Side-chain replacements in a nanobody designed against a Streptomyces SHS2 domain-containing protein

Target sequence, from a Streptomyces SHS2 domain-containing protein: MEVRQAGHSSVPHLTDLRVLAWAPTREECLAQAVQAMTEAIADPASAGPGAATRELDTVIPALRDEDLLLGLAEEFLHWLDAGGEVPVRAEVAAVPGGVRARVRLVRLRTLRTTGPAPVAVTDRGLSIGPAPDGWHCAVTLAV

Starting binder, a nanobody of 112 residues: EVQLVESGGGLVQAGGSLRLSCVASGITEDLDLVAWYRQPPGNERDWVATIFYDIIIYADSVKGRFTVSRDNAKNTLYLQMNSLEPEDTATYYCWDHHRRIWGQGTLVTVSS

This is the structural model for those sequences.
């Protein structure tokens, strides 16, 4: 089975934001899902050369893969809600009892917006796991 | 017990069309994350397309020629294959990501 290159897609539908990601590893797949969330609401490449960024390193504790994905989605909402920030880059690594996410955050208002911001995480269509061509994950946010 | 059953395969001339079906039985919830794969003779299975609600992603080799659709009332996933080429000859399988199950496959043979 040929492993697909990492990628993601996100689509708004009524009051939902559908996120799908795929990658050779679980951690890469989780990182792709985070990037898909940002791309659903803004163009990360549209930041001007003087836009301030900050690095944040956080741990998502969870035993189940589904809870890792939900936890990352909750962190995304937290960055957006607390600071008006979105991750324009994400790296995820396994750690004992969960994953570590390292993200580069920028202020959303410095980016060209492309869609409505989500307000909640749902468990509709929630999926993460190995597939014949690598890892896949899917999550739905409410906008 | 959930089962996936593919159908609609057969012999078709190059340039022709076929429509494959994948019917799910024993399901109490919708198929929300499903994919088509194909296995050419003597080769490994290759990814063809994935559908997650209204997100549909295609392999480059089939973009513009194949279309995935779904009929939730019938728990059926479709693969419309147009402009078929001999390289599309394969056994086609559907895959349910949530349950990690395969169908039995349906053979498509495209003659030149």
């Amino acid at each position: 089975m040929e492993v697909r290159q990492a990628g993601h897609s996100s689509v708004p539908h009524l009051t939902d934001l559908r996120v799908l990601a795929w990658a050779p590893t679980r951690e890469e797949c989780l990182a792709q899902a985070v990037q898909a969330m940002t791309e659903a609401i803004a163009d990360p490449a549209s930041a001007g050369p003087g836009a301030a960024t900050r690095e944040l390193d956080t741990v998502i504790p969870a035993l189940r893969d589904e809870d890792l994905l939900l936890g990352l989605a909750e962190e995304f909402l937290h960055w957006l809600d607390a600071g008006g920030e979105v991750p324009v880059r994400a790296e995820v690594a396994a750690v004992p009892g969960g994953v570590r996410a390292r993200v580069r955050l920028v202020r959303l208002r410095t980016l060209r917006t492309t869609g409505p911001a989500p307000v909640a995480v749902t468990d509709r269509g929630l999926s993460i796991g190995p597939a014949p061509d690598g890892w896949h994950c899917a999550v739905t946010l409410a906008v | 017990e959930v089962q996936l059953v593919e159908s609609g395969g057969g012999l078709v001339q190059a340039g022709g069309s076929l429509r494959l079906s994948c019917v799910a039985s024993g399901i109490t919830e919708d198929l929300d994350l499903v994919a088509w794969y194909r296995q050419p003779p003597g080769n490994e299975r290759d990814w063809v397309a994935t559908i997650f609600y209204d997100i549909i992603i295609y392999a480059d080799s089939v973009k513009g020629r194949f279309t995935v659709s779904r009929d939730n009332a019938k728990n059926t996933l479709y693969l419309q294959m147009n402009s078929l080429e001999p390289e599309d000859t394969a056994t086609y399988y559907c895959w349910d990501h949530h349950r990690r199950i395969w169908g039995q496959g349906t053979l498509v043979t495209v003659s030149s």

The site spanned several target strands and their adjoining loops. The nanobody's second complementarity-determining region (CDR2) lay over target V19, L20 and A138, beside H13 and R18, while CDR3 and part of the framework met the target stretch from S127 to H136. The framework also reached the target's N-terminus. Residues are numbered sequentially along each chain, not by an antibody scheme. All structures and binding outcomes described here were computed, and none was measured.

The replacement R100D changed a CDR3 arginine that rested against target P130. Predicted binding was weaker, and the starting design remained the parent sequence, the running best from which each mutant was made. D100 found no stable partner; binder Y37 lost target M1, while binder W95 gained target A131. Shorter reach, reversed charge or both may have been responsible.

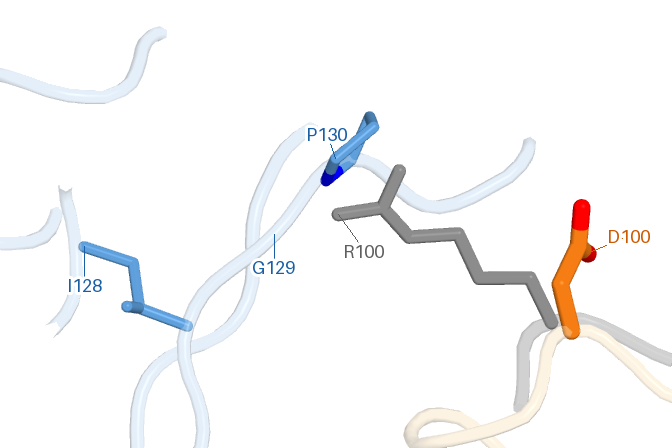
R100D beside target I128, G129 and P130, with the old side chain in gray, the new one in orange and target residues in blue. Dashes in these pictures mark polar contacts in a single prediction; the description keeps to bonds found in a majority of the models.

In CDR2, F52T replaced a phenylalanine that lay against target V19, L20, G125 and A138. This was predicted to be severely damaging. The mutant could not be placed reliably on the target, probably because threonine was too small to cover this largely nonpolar patch.

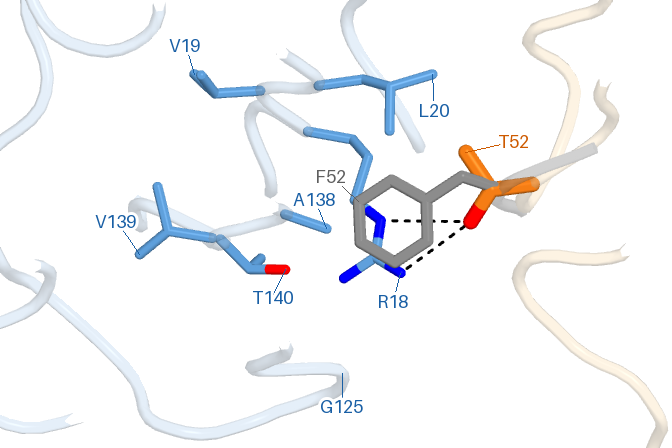
F52T with target R18, V19, L20, G125 and A138.

R100F exchanged the arginine next to target P130 for an aromatic residue. The mutant had weaker predicted binding. F100 only grazed the proline, and contact with target G125 passed from binder Y53 to H98. A rigid ring seemed to fit here less well than the flexible, charged arginine.

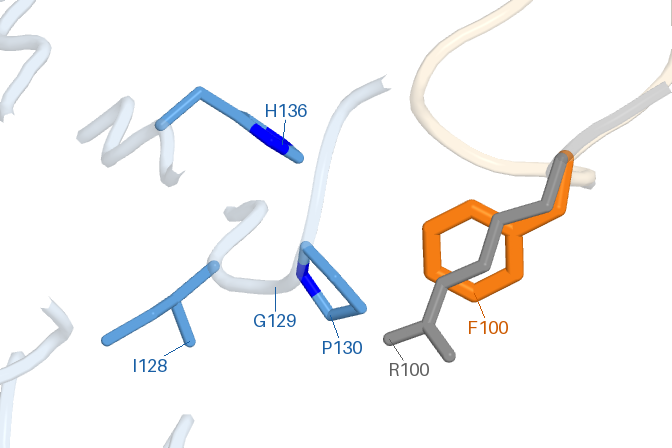
R100F near target I128, G129, P130 and H136.

I57V removed one carbon from a CDR2 side chain that touched target W22. Predicted binding was stronger, and this mutant became the parent sequence. V57 kept the same partner, so the contacts did not explain the gain, although the smaller side chain may have sat more easily against the tryptophan.

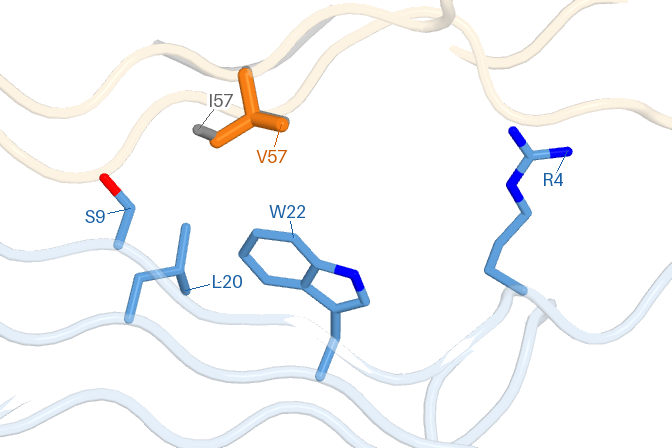
I57V with target R4, S9, L20 and W22.

D32Y placed a tyrosine in CDR1, where aspartate had made only marginal contact with target G125. The replacement was predicted to be damaging and was not kept. Y32 lay against target G125 and hydrogen-bonded to the L126 backbone, but binder H98 lost target S127. The ring may have gained its contacts at the expense of CDR3.

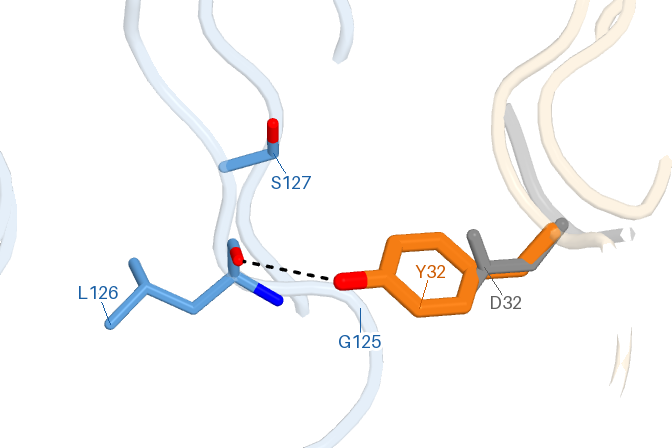
D32Y beside target G125, L126 and S127.

A double mutant combined W95I and H97N in CDR3, where the tryptophan had touched target P132 and the histidine target H136. Predicted binding was much weaker, and no dependable bound arrangement emerged. Removing both rings probably deprived CDR3 of packing surface, though this mutant could not separate their contributions.

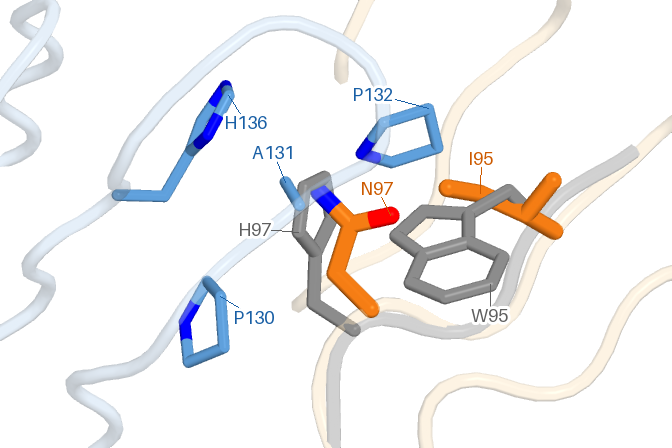
W95I and H97N, superimposed on the parent's pose, with target P130, A131, P132 and H136.

H97G removed the side chain that met target H136. It weakened predicted binding. G97 only brushed target S127 and H136, and new contacts from binder W95 to target H136 and from binder H98 to target G125 did not compensate. Lost packing and a more flexible loop were both plausible causes.

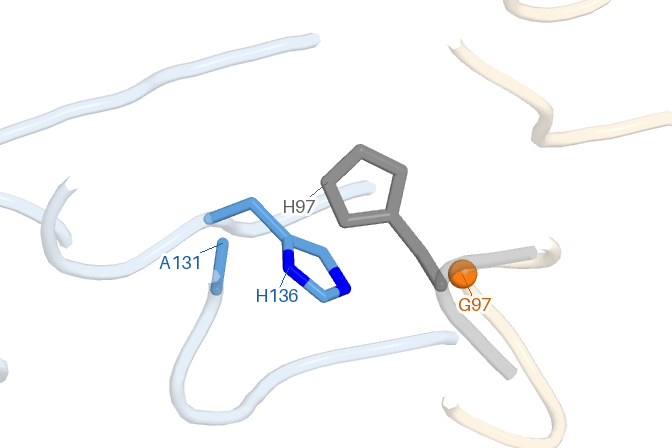
H97G with target A131 and H136.

W95S substituted serine for the tryptophan lying against target P132. Predicted binding fell sharply, and the nanobody had no well-defined position on the target. Aromatic faces often stack favorably on proline rings, and a small polar side chain probably could not supply that support.

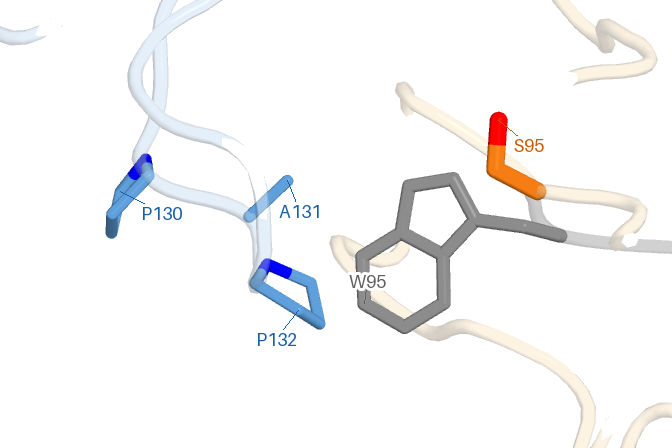
W95S near target P130, A131 and P132.

F52K introduced lysine where the parent's phenylalanine touched target R18, V19, L20, G125 and A138. The result was far weaker predicted binding, with no reliable model of the complex. A positive charge was likely costly to bury on a nonpolar patch beside target R18.

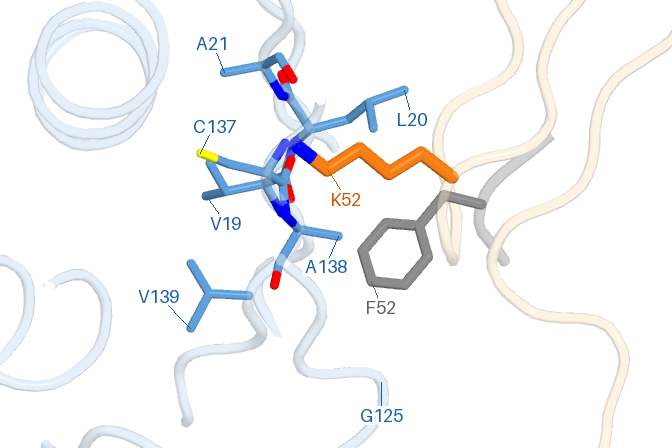
F52K, superimposed on the parent's pose, with target V19, L20, G125, A138 and V139.

F52D put a negative charge in place of the same ring on the same patch. It was predicted to be highly damaging. D52 formed a salt bridge with target R18 but lost the ring's other partners, and binder I55 lost target V19. The ion pair apparently could not replace the nonpolar packing.

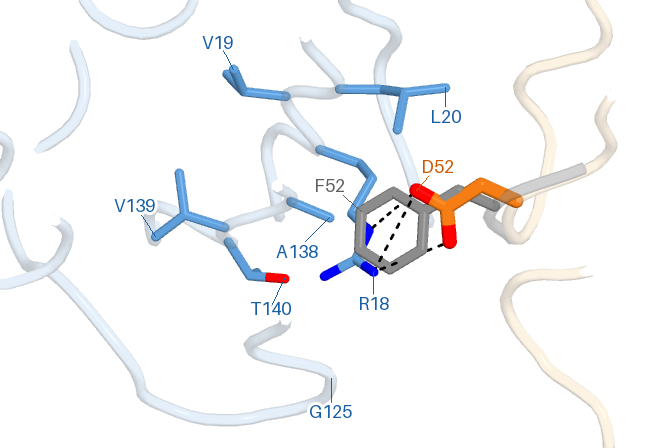
F52D with target R18, V19, L20, G125 and A138.

Y53E and H97Y were made together, replacing a CDR2 tyrosine that touched target R18 and G125 and the CDR3 histidine on target H136. The pair was predicted to be advantageous, and both joined V57 in the parent sequence. E53 retained only target R18, Y97 reached target A131 as well as H136, and binder H98 shifted from target S127 to G125. An acid near the arginine and a larger ring in CDR3 could each have helped, but neither was tested alone.

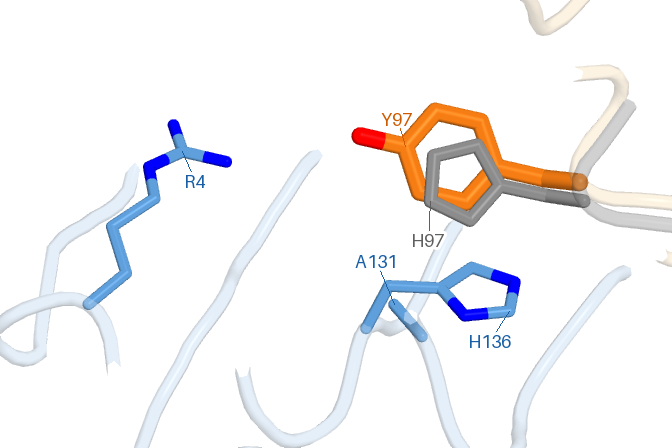
H97Y with target R4, A131 and H136.

F52Y added a hydroxyl to the ring that contacted target R18, V19, L20, G125 and A138. Predicted binding was much weaker than for the new parent sequence. Y52 kept all those partners and hydrogen-bonded to target T140, while binder E53 gained a salt bridge with target R18, so the contacts did not account for the loss. Stripping water from the hydroxyl may have cost more than its hydrogen bond returned.

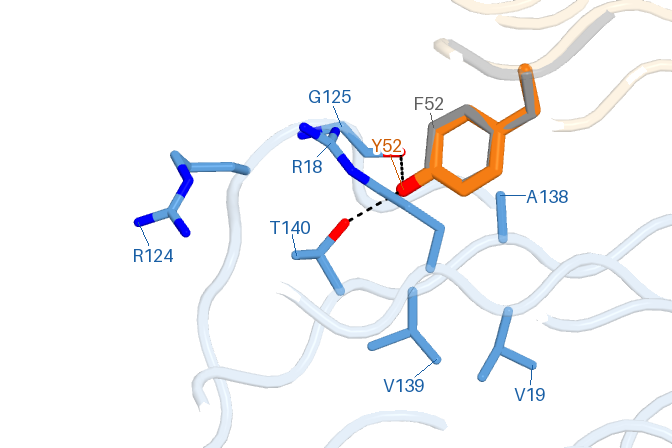
F52Y among target R18, V19, G125, A138 and T140.

D32P and H98F altered two residues near target G125, which the aspartate had grazed and the histidine had contacted more fully. Together they weakened predicted binding. P32 had no persistent partner, whereas F98 touched target G125 and S127. Proline may have constrained CDR1 unfavorably, or phenylalanine may have suited this polar edge poorly; the two effects were not separated.

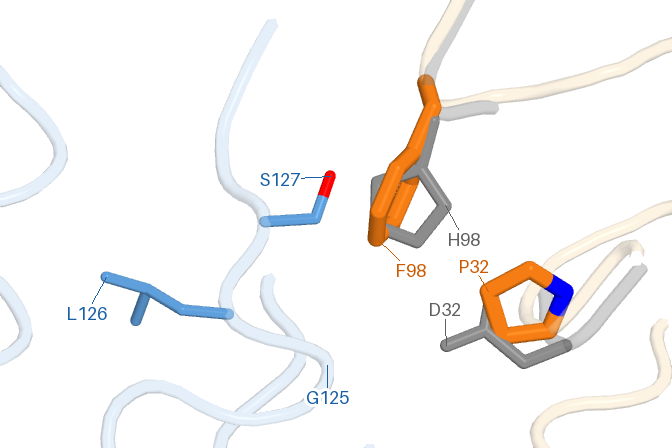
D32P and H98F beside target G125, L126 and S127.

I55L was paired with Y97L. The CDR2 isoleucine had nestled against target S9 to V11 and R18 to L20, and the tyrosine against target A131 and H136. This mutant was predicted to bind more weakly. L55 kept the same neighbors, but L97 lost target A131. Binder F52 also traded target L20 for V139, and binder L33 gained target A138. Either the missing ring at 97 or the altered branching at 55 could have worsened the fit.

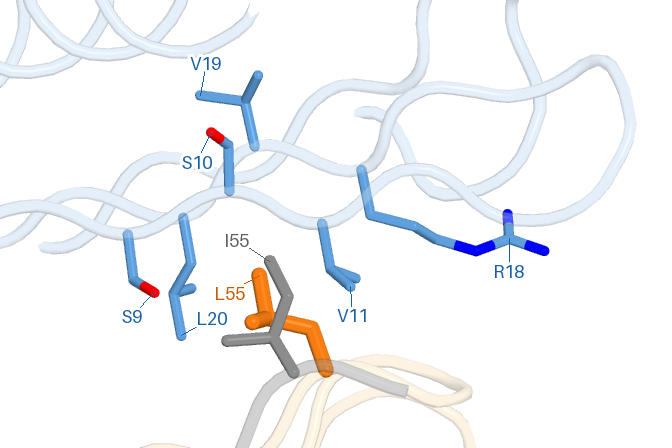
I55L with target S9, S10, V11, R18, V19 and L20.

F52R set an arginine where phenylalanine had covered the patch around target V19, L20 and A138. Predicted binding was far weaker. R52 touched target A138 and hydrogen-bonded to T140 and the backbones of V19 and V139. However, binder D54 lost its hydrogen bond to target H13, and binder H98 lost target G125. The new polar bonds probably did not repay the burial of a charge near target R18.

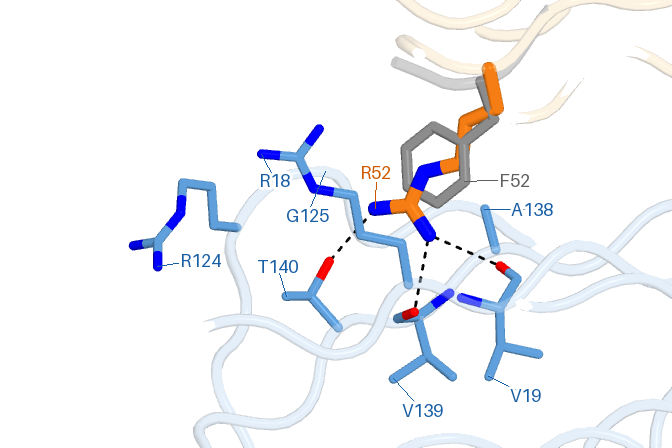
F52R among target R18, V19, A138, V139 and T140.

R100Y replaced the arginine on target P130 with tyrosine. The change was predicted to be damaging. Y100 preserved the proline contact, leaving the loss unexplained by contacts alone. Taken with the aspartate and phenylalanine mutants, it suggested that arginine's charge or flexible length mattered.

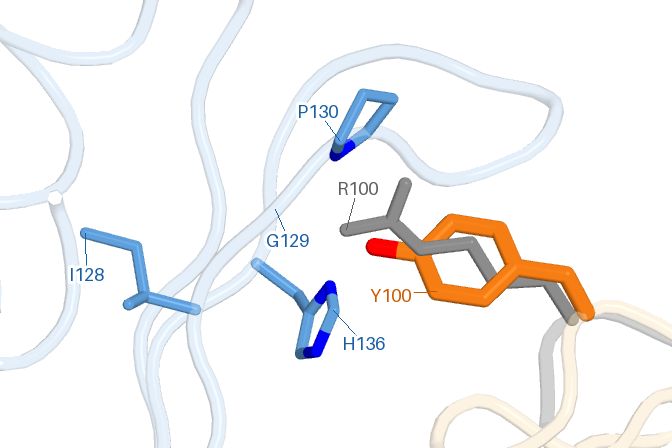
R100Y near target I128, G129, P130 and H136.

T50N and F52W were combined in CDR2, where the threonine had lightly touched target R4 and L20 and the phenylalanine had covered target R18 to L20, G125 and A138. Weaker predicted binding left the parent sequence unchanged. N50 hydrogen-bonded to target R4, W52 added target V139, and binder L33 gained target L20 and H136. Meanwhile, binder I55 lost target S10 and V19, and binder H98 moved from target G125 to S127. The larger ring may have preserved nonpolar coverage while displacing I55, although its effect could not be distinguished from that of N50.

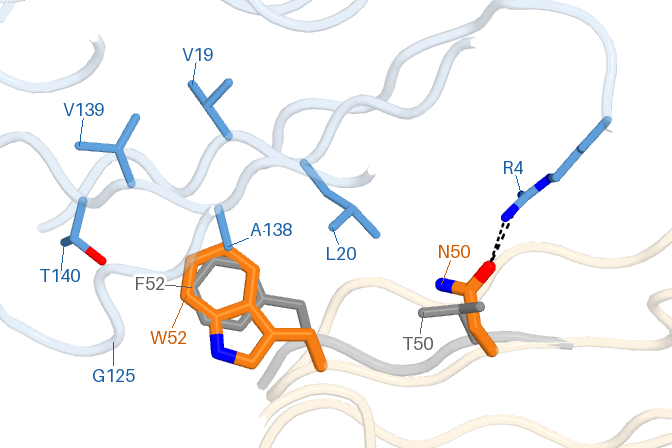
T50N and F52W with target R4, V19, L20, A138 and V139.

D54E lengthened a CDR2 acid that touched and hydrogen-bonded to target H13 and formed a salt bridge with target R18. Predicted binding was stronger, and the replacement was kept. E54 retained the histidine contact and the salt bridge but not the hydrogen bond, and binder F52 gained target V139. The extra methylene may have let the ion pair persist while CDR2 settled more favorably on the strands.

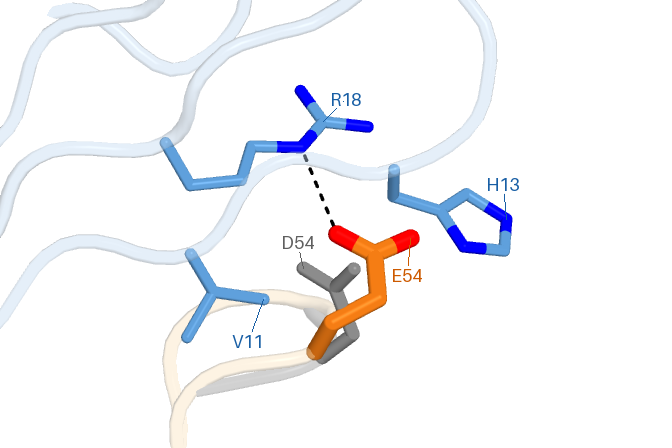
D54E beside target V11, H13 and R18.

The best design overall carried Y53E, D54E, I57V and H97Y. Its predicted binding was much stronger than that of the starting nanobody, and its interface was modelled with confidence.

Final sequence: EVQLVESGGGLVQAGGSLRLSCVASGITEDLDLVAWYRQPPGNERDWVATIFEEIIVYADSVKGRFTVSRDNAKNTLYLQMNSLEPEDTATYYCWDYHRRIWGQGTLVTVSS

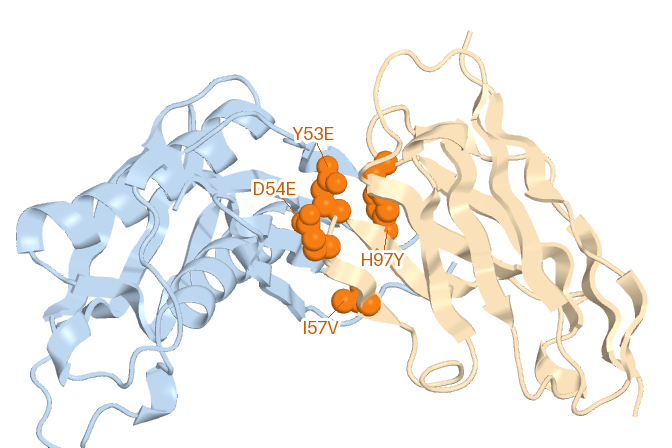
The whole final complex, with the target in pale blue, the binder in pale orange and side chains that differ from the start as orange spheres.

The predictions favored a binder anchored by phenylalanine at position 52, on the patch around target V19, L20 and A138, and by tryptophan at 95, on target P132. Around these anchors they favored glutamate at 54 beside target H13 and R18, the compact valine at 57 against target W22, and arginine at 100 against target P130. Glutamate at 53 near target R18 and tyrosine at 97 across target A131 and H136 were favored as a pair. Isoleucine at 55 bridged two target strands but was never varied alone, and the framework contacts of binder Y37, E44, R45, W47 and W102 went untested.

The predictions argued most strongly against small, charged or hydroxyl-bearing side chains at 52 and against losing the ring at 95. They also disfavored glycine at 97, tyrosine at 32, and aspartate or the tested aromatics at 100. Added hydrogen bonds or salt bridges did not rescue any mutant at 52, which suggested preserving a close nonpolar fit there and placing acidic side chains at its edge, within reach of target R18.